Here is our starting design, an antibody Fv modelled against a bacterial acyl carrier protein. It sits mainly across one target helix, with heavy-chain loops over its hydrophobic and acidic side chains and the light chain at its far end.

The target sequence: MDSVDFLARIADALDYDGKLVKGQNLEEIDVWDSLGILSIVELLEEMGVEVDINTINNLKTTDDLIAVAGNVIHE

The starting design: VH: EVQLQQSGAELVKPGASVKLSCKASGYTSTNLIIHWVKQRPGRGLEWIGRIFLDVGHTKYNEKFKSKATLTVDKPSSTAYMQLSSLTSEDSAVYYCARRVLGVSSGLDYWGQGTTLTVSS VL: QAVVTQESALTTSPGETVTLTCRSSTGAVTDGYRVNWVQEKPDHLFTGLIGGTSNRMPGVPARFSGSLIGNKAALTITGAQTEDEAIYFCALAYNPRWVFGGGTKLTVL

Modelled complex:
């Protein structure tokens, strides 16, 4: 999948009403909280990306999320 | 030993509501997810939704959002599914199944199923 | 809306290798989607076999393996046994939704 499709799936997992774009600060997203982070770990594992909750909790931007997804993302 | 024990068979009237239960035992993880699945003969399996047992966060299949309500009682490690406004289309066997984040990427253990019959 | 397609029925013999496949209507299964395989035996006995496309769950016999073949997911039973006669479902996670295939009835004669 490309990064646009990936961020759309992230927004859906968070129940976020807006559009996520590259370079966006995660702390400015009201649904980026402990429940949202669990849903992101769930989504990433469904994509075959094993991560722990602390790794996701420490991310700062949507670019960091794209980087964690690794090989799943191909532009 | 991991077990998912579901509540017994239900016979109910159209228009009523029913609350099915799924008790998880033999687990030690805090990241337990309970999924609910509907099985009707010839109709295969339909995913209803899932809930995190510890925190109660839910996701639903859009088809079931107005039919099913998932809840948890964390002290008893029990997940519940309430089905409302019952019709004959709701007659099925309902399963709970578990997933544990960081341990398994799939539904490893399944409950025995609860048969729901909606008849007038 | 995704449709997950499986063979309706397959027949094998004890000791043979059989492969069940799982296909999605929305594209190749290899493109960021993980597959689960579940076994249903008589009297509604469901057991998880494979998660994350290839990860065998604890207690599942080594003759069961999951893989990707072309644009499909596959469950392979190497040296099928008579107790492997069952219905096998695959499931794809399309967060927030999980979609099950129609199931493959495996007969072992």
């Amino acid at each position: 999948m490309d990064s646009v499709d990936f961020l759309a799936r992230i927004a859906d997992a968070l129940d976020y009403d807006g559009k996520l774009v590259k370079g966006q600060n995660l702390e400015e997203i009201d649904v980026w909280d402990s429940l949202g982070i669990l849903s992101i770990v769930e989504l990433l594992e469904e994509m075959g990306v094993e991560v722990d909750i602390n790794t996701i909790n420490n991310l700062k931007t949507t670019d960091d999320l794209i980087a964690v997804a690794g090989n799943v993302i191909h532009e | 030993e991991v077990q998912l024990q579901q509540s017994g068979a239900e016979l109910v009237k159209p228009g009523a509501s029913v609350k099915l239960s799924c008790k998880a035992s033999g687990y030690t993880s805090t990241n337990l997810i309970i999924h609910w699945v509907k099985q009707r003969p010839g109709r295969g399996l339909e995913w209803i939704g899932r809930i995190f047992l510890d925190v109660g966060h839910t996701k639903y299949n859009e088809k079931f959002k107005s039919k099913a309500t998932l809840t948890v009682d964390k002290p008893s490690s029990t997940a519940y599914m309430q089905l409302s406004s019952l019709t004959s289309e709701d007659s099925a066997v309902y399963y709970c199944a578990r997933r544990v984040l960081g341990v398994s990427s799939g539904l490893d253990y399944w409950g025995q199923g609860t048969t729901l019959t909606v008849s007038s | 809306q995704a449709v997950v397609t499986q063979e309706s029925a397959l027949t094998t013999s004890p000791g043979e290798t059989v492969t069940l496949t799982c296909r999605s209507s929305t594209g190749a299964v290899t493109d960021g989607y993980r597959v689960n395989w579940v076994q249903e035996k008589p009297d509604h006995l469901f057991t998880g076999l494979i998660g994350g496309t290839s990860n065998r769950m604890p207690g599942v016999p080594a003759r069961f393996s999951g893989s990707l073949i072309g644009n499909k997911a596959a469950l392979t039973i190497t040296g099928a046994q008579t107790e492997d006669e069952a219905i096998y479902f695959c499931a794809l996670a399309y967060n927030p939704r999980w979609v099950f295939g129609g199931g493959t009835k495996l007969t072992v004669l």

Every structure and binding outcome you will meet here is a computer prediction, not a measurement. Binder residues carry H: or L: for the heavy or light chain, target residues have no prefix, and numbering is sequential along each chain.

At the outset, H:F52, H:V55 and H:H57 cover L35 and L38. H:R50 forms a salt bridge with E42, H:R99 with E45 and E46, and H:K59 with D15, while L:R34, L:A93 and L:W98 gather around E46. We compare each variant with the working design, the best so far.

With L:R34->N, the binder is predicted to grip the target better. The arginine in CDR-L1 lies against E46, M47 and G48. Asparagine gives up the last two, keeps the backbone hydrogen bond with E46, and adds one to the backbone of E45. A short polar side chain seems to suit this spot. The heavy chain also trades a few contacts, gaining H:N31 on I53, H:F52 on L35 and H:L101 on L38. This becomes the working design.

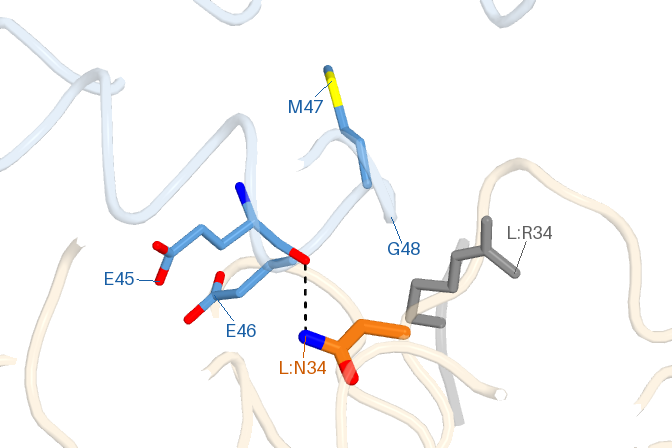
L:R34->N beside E45, E46, M47 and G48, with the old side chain gray, the new one orange and target residues blue. Dashes in these pictures mark polar contacts in a single prediction; the text counts only contacts that most of the models share.

Our model estimates that H:L101->H greatly diminishes binding. This CDR-H3 leucine rests on L38, V41 and E42, and with histidine no reliable pose emerges. A flat, polar ring is probably a poor match for that largely greasy patch, so leucine stays.

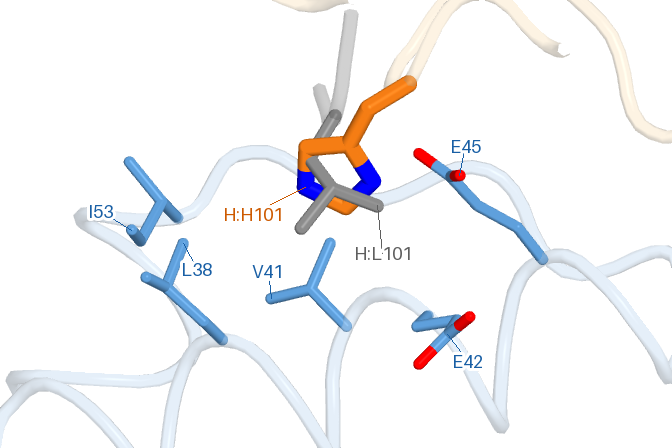
H:L101->H with L38, V41, E42, E45 and I53.

Next door, H:G102->K renders the binder less sticky in the prediction. Lysine keeps glycine's backbone hydrogen bond to E45, adds a salt bridge there, and reaches the backbone of V51. But the contacts just gained on I53, L35 and L38 disappear, which may outweigh the new charge pair. We keep glycine.

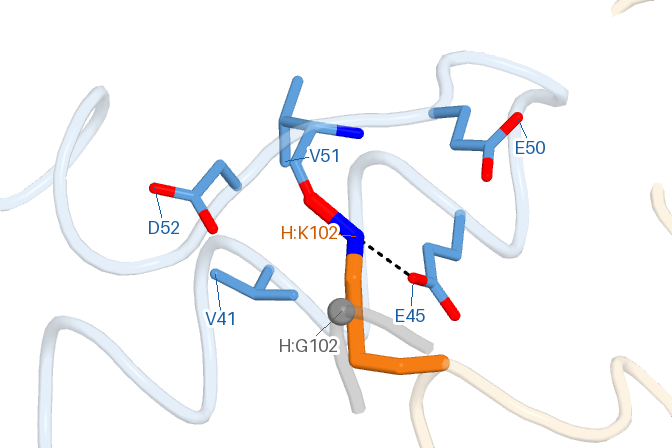
H:G102->K near V41, E45, E50, V51 and D52.

For L:N95->H, predicted binding is judged about equivalent. The CDR-L3 asparagine packs against L43, whereas histidine also reaches A13, E42 and E46 and hydrogen-bonds to E42. Meanwhile L:N34 loses its bond to E45 and L:N55 its bond to E50. The gains and losses may cancel, and we leave the mutation behind.

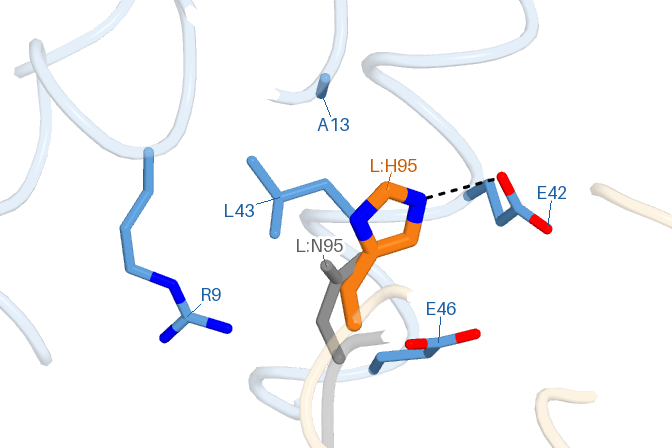
L:N95->H among R9, A13, E42, L43 and E46.

Should we make L:A93->K, recognition is expected to deteriorate sharply. The alanine sits against E46, so a positive charge might sound attractive, yet the variant finds no dependable pose. There is likely too little room for lysine, and alanine remains.

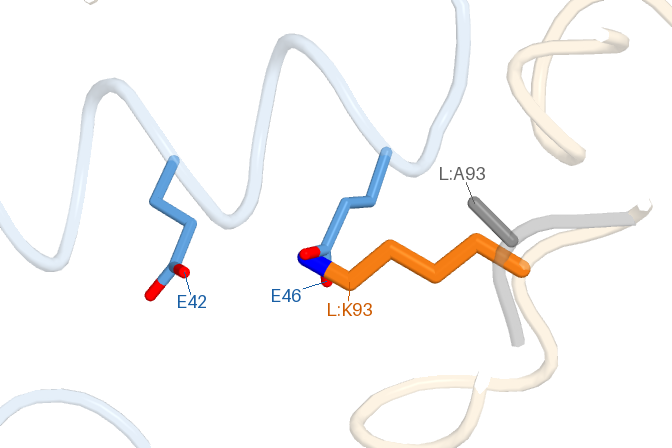
L:A93->K laid onto the earlier design's pose, with E42 and E46.

With H:I33->K, the modelled grip is worse. The CDR-H1 isoleucine only grazes E42. Lysine does find a salt bridge, but with D15 and in a different pose, suggesting that the original arrangement does not accommodate it. We set it aside.

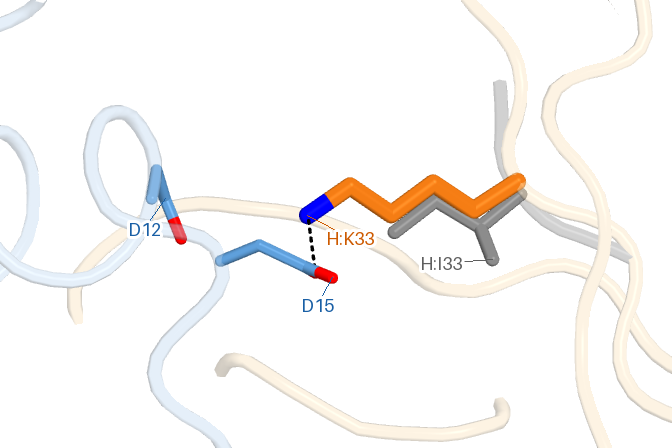
H:I33->K with D12 and D15, the old binder laid onto the new pose.

We estimate that H:R50->G weakens binding severely. Glycine removes the salt bridge from CDR-H2 to E42, along with the whole side chain, and no convincing pose survives. The arginine looks like an anchor, and we retain it.

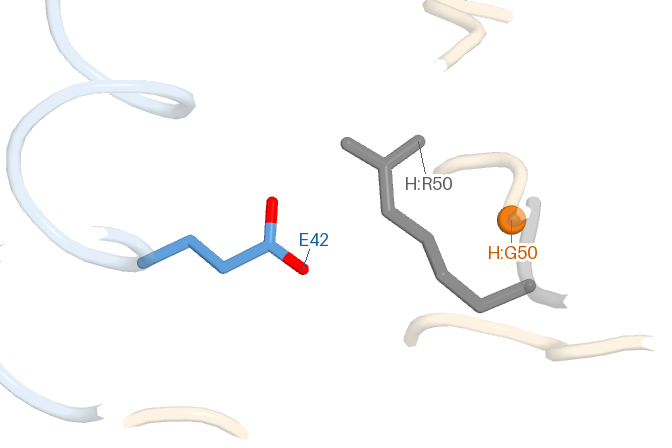
H:R50->G opposite E42.

H:S105->N makes the binder less sticky, by our prediction. This CDR-H3 serine brushes E50, and asparagine merely brushes E45, so the local contacts explain little. Notice, though, that the same contacts on I53, L35 and L38 vanish as with H:G102->K. Serine stays.

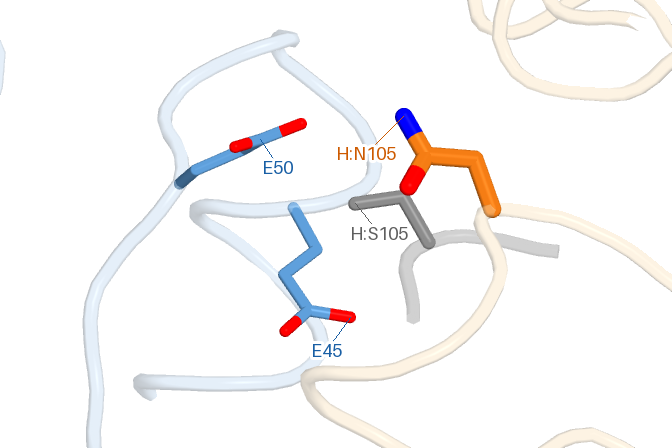
H:S105->N with E45 and E50.

The H:N31->I variant is judged about the same in computed binding. The CDR-H1 asparagine packs on I53, while isoleucine makes only glancing contact with L38 and I53. Extra hydrophobicity apparently buys little without close packing, and the working design stands.

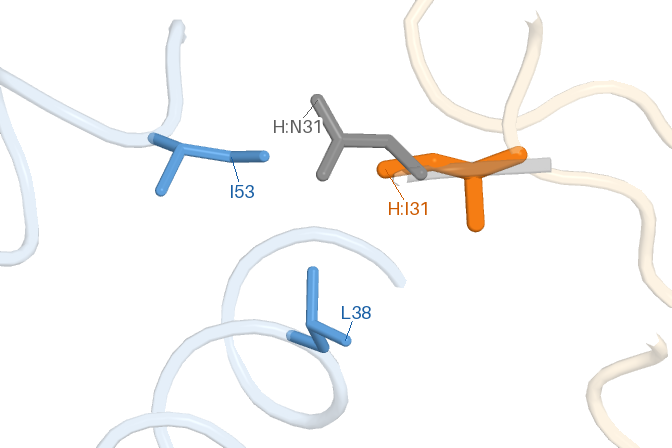
H:N31->I beside L38 and I53.

Should we make H:S104->R/L:D31->N, recognition is predicted to improve. The serine skims E45, and its replacement has no lasting target contact. In CDR-L1, a loosely placed aspartate becomes an asparagine that hydrogen-bonds to N71, and elsewhere H:N31 gains L38. Both mutations make the binder more positive, which may suit this acidic target, but we cannot divide the credit. Both go forward.

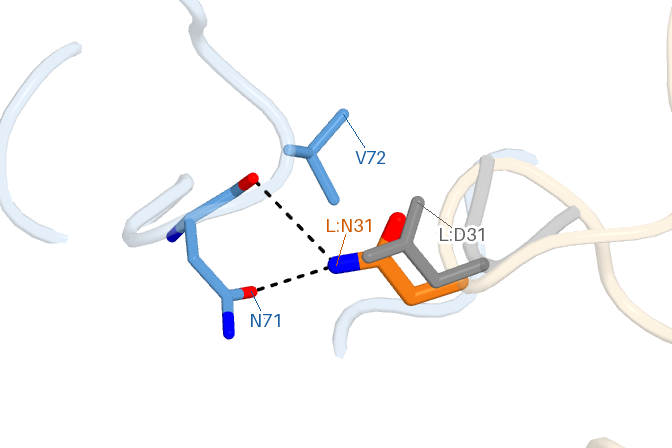
L:D31->N with N71 and V72.

With L:N34->I/L:Y94->F, the binder is expected to hold the target less well. Isoleucine still packs on E45 and E46 but loses both hydrogen bonds, and phenylalanine loses tyrosine's faint touch on R9. The missing bonds are a plausible cause, although others form elsewhere and the two mutations are not separated. We take neither.

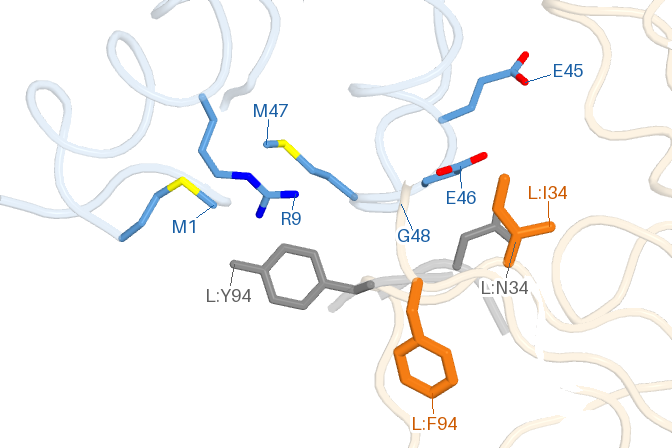
L:N34->I/L:Y94->F with M1, R9, E45, E46, M47 and G48.

Our model estimates that H:R99->Y boosts binding. In CDR-H3, salt bridges to E45 and E46 give way to a hydrogen bond to E45. The contacts alone do not explain the gain, though a rigid, neutral ring may be easier to bury here than a flexible charge. Tyrosine joins the working design.

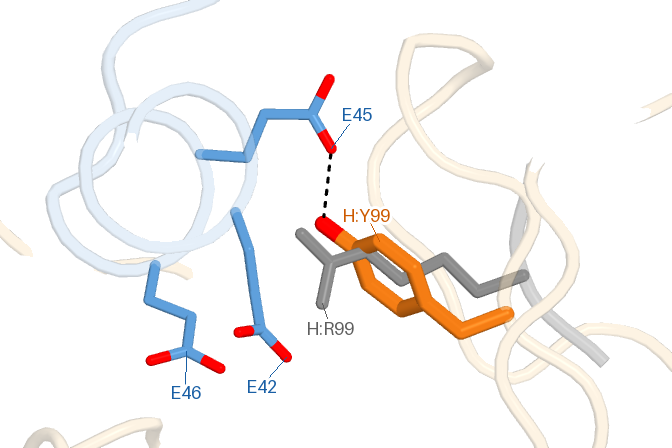
H:R99->Y facing E42, E45 and E46.

H:L101->F renders the binder far less sticky in the model. Phenylalanine keeps V41 and E42 but exchanges L38 for E45. H:I33 and H:F52 also come off E42, and L:N95 off L43. Together with the histidine result, this suggests the site needs leucine's branched shape as well as its hydrophobicity. Leucine stays again.

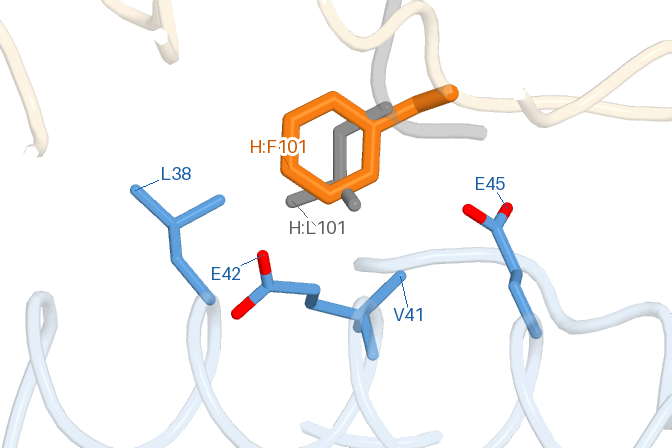
H:L101->F against L38, V41, E42 and E45.

For H:H57->E, predicted binding is judged far worse. The CDR-H2 histidine packs on L35, and with glutamate the complex has no trustworthy pose. Losing the ring and bringing negative charge to an acidic target could both contribute. We keep histidine.

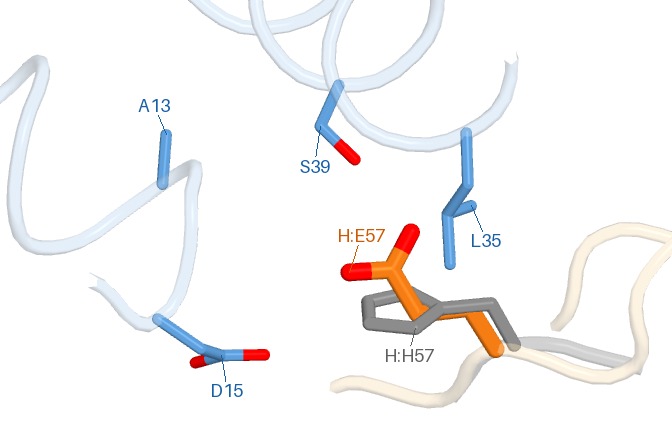
H:H57->E laid onto the earlier design's pose, with A13, D15, L35 and S39.

Should we make L:N31->G, recognition is expected to continue much as before. Glycine drops the hydrogen bond to N71 and only skims M47 and G48. That bond therefore seems dispensable, so the earlier paired gain may owe more to removing aspartate or adding arginine. Asparagine remains.

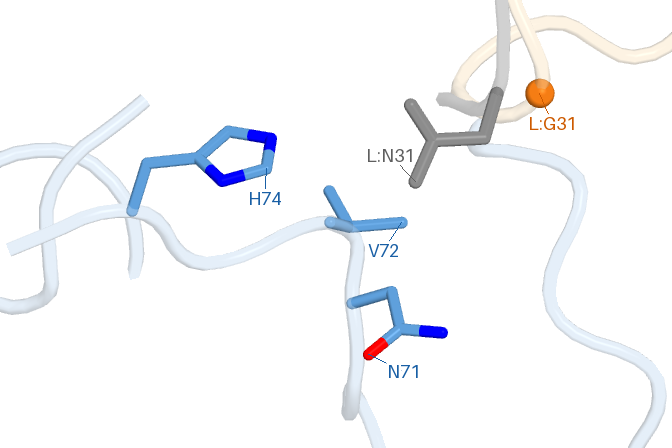
L:N31->G near N71, V72 and H74.

With L:N55->K, the predicted grip is about the same. In CDR-L2, a hydrogen bond to E50 becomes a salt bridge with some packing, while L:W98 loses its bond to E46. The exchange appears to be even, and we do not adopt it.

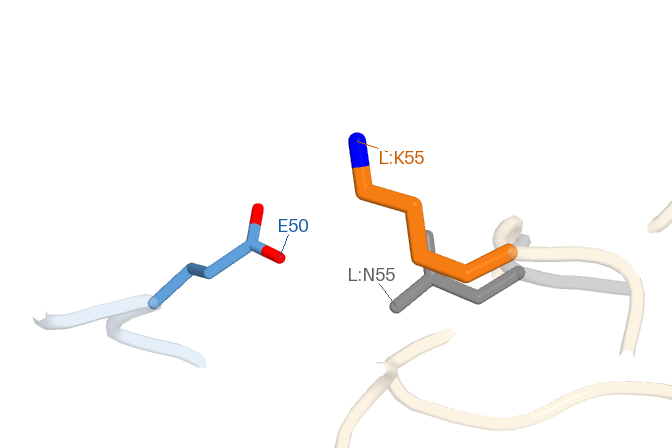
L:N55->K beside E50.

We estimate that L:P96->L strengthens binding. The CDR-L3 proline has no persistent target contact. Leucine packs on A13, S39, E42 and L43, and its backbone hydrogen-bonds to E46, plausibly through the amide hydrogen that proline lacks. The pose shifts: H:H57 bonds to S39 and the L35 backbone, and H:V55 returns to L35, while H:L101 leaves L38, H:F52 leaves L35 and H:I33 leaves E42. We carry this mutation forward.

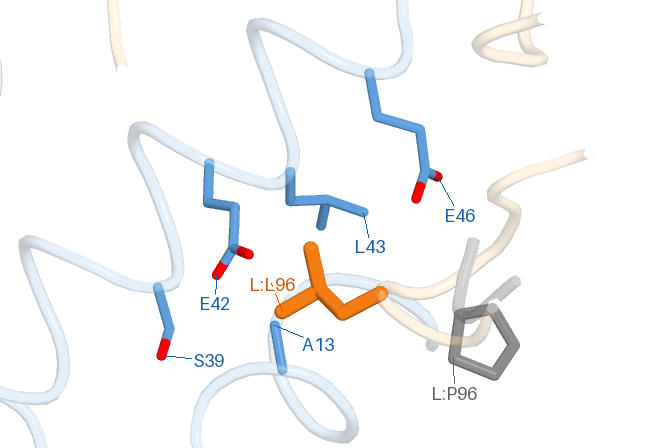
L:P96->L among A13, S39, E42, L43 and E46.

That gives us the best design overall, H:R99->Y/H:S104->R/L:D31->N/L:R34->N/L:P96->L. It is predicted to bind far better than the start, and its interface is modelled with confidence.

The final sequence: VH: EVQLQQSGAELVKPGASVKLSCKASGYTSTNLIIHWVKQRPGRGLEWIGRIFLDVGHTKYNEKFKSKATLTVDKPSSTAYMQLSSLTSEDSAVYYCARYVLGVRSGLDYWGQGTTLTVSS VL: QAVVTQESALTTSPGETVTLTCRSSTGAVTNGYNVNWVQEKPDHLFTGLIGGTSNRMPGVPARFSGSLIGNKAALTITGAQTEDEAIYFCALAYNLRWVFGGGTKLTVL

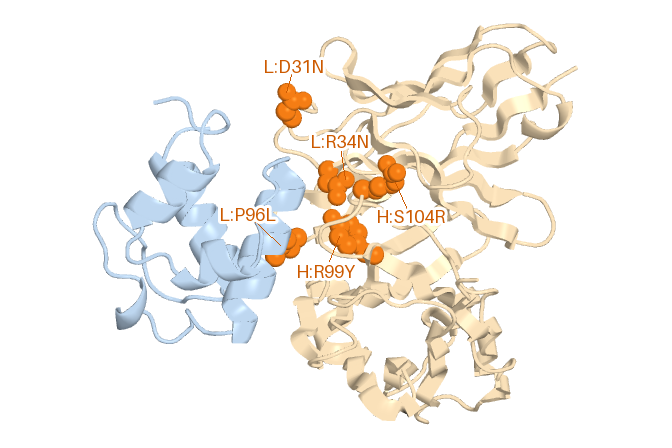
The whole final complex, with the target pale blue, the binder pale orange and side chains that differ from the start as orange spheres.

So what does this target want? The predictions favor close coverage of the helix from L35 to E46. On the heavy chain, that means arginine at H:50 for E42, histidine at H:57 for L35 and S39, and leucine at H:101 for V41 and E42, with H:F52 and H:V55 covering L38 and L35. E45 is best served by tyrosine at H:99 and the backbone of glycine at H:102.

On the light chain, they favor a short polar side chain at L:34, a small one at L:93, and leucine at L:96 between A13 and L43. In the final model, the backbones of L:N34, L:Y94, L:N95 and L:L96 all hydrogen-bond to E46, while H:K59 and L:R97 pair with D15 and D12.

The predictions argue against rings at H:101, glutamate at H:57 and stripping the side chain from H:50. They also discourage adding lysine simply because the target is acidic: the new salt bridges from H:33, H:102 and L:55 bring no predicted gain. Positive charge seems to pay only where it preserves the fit around it.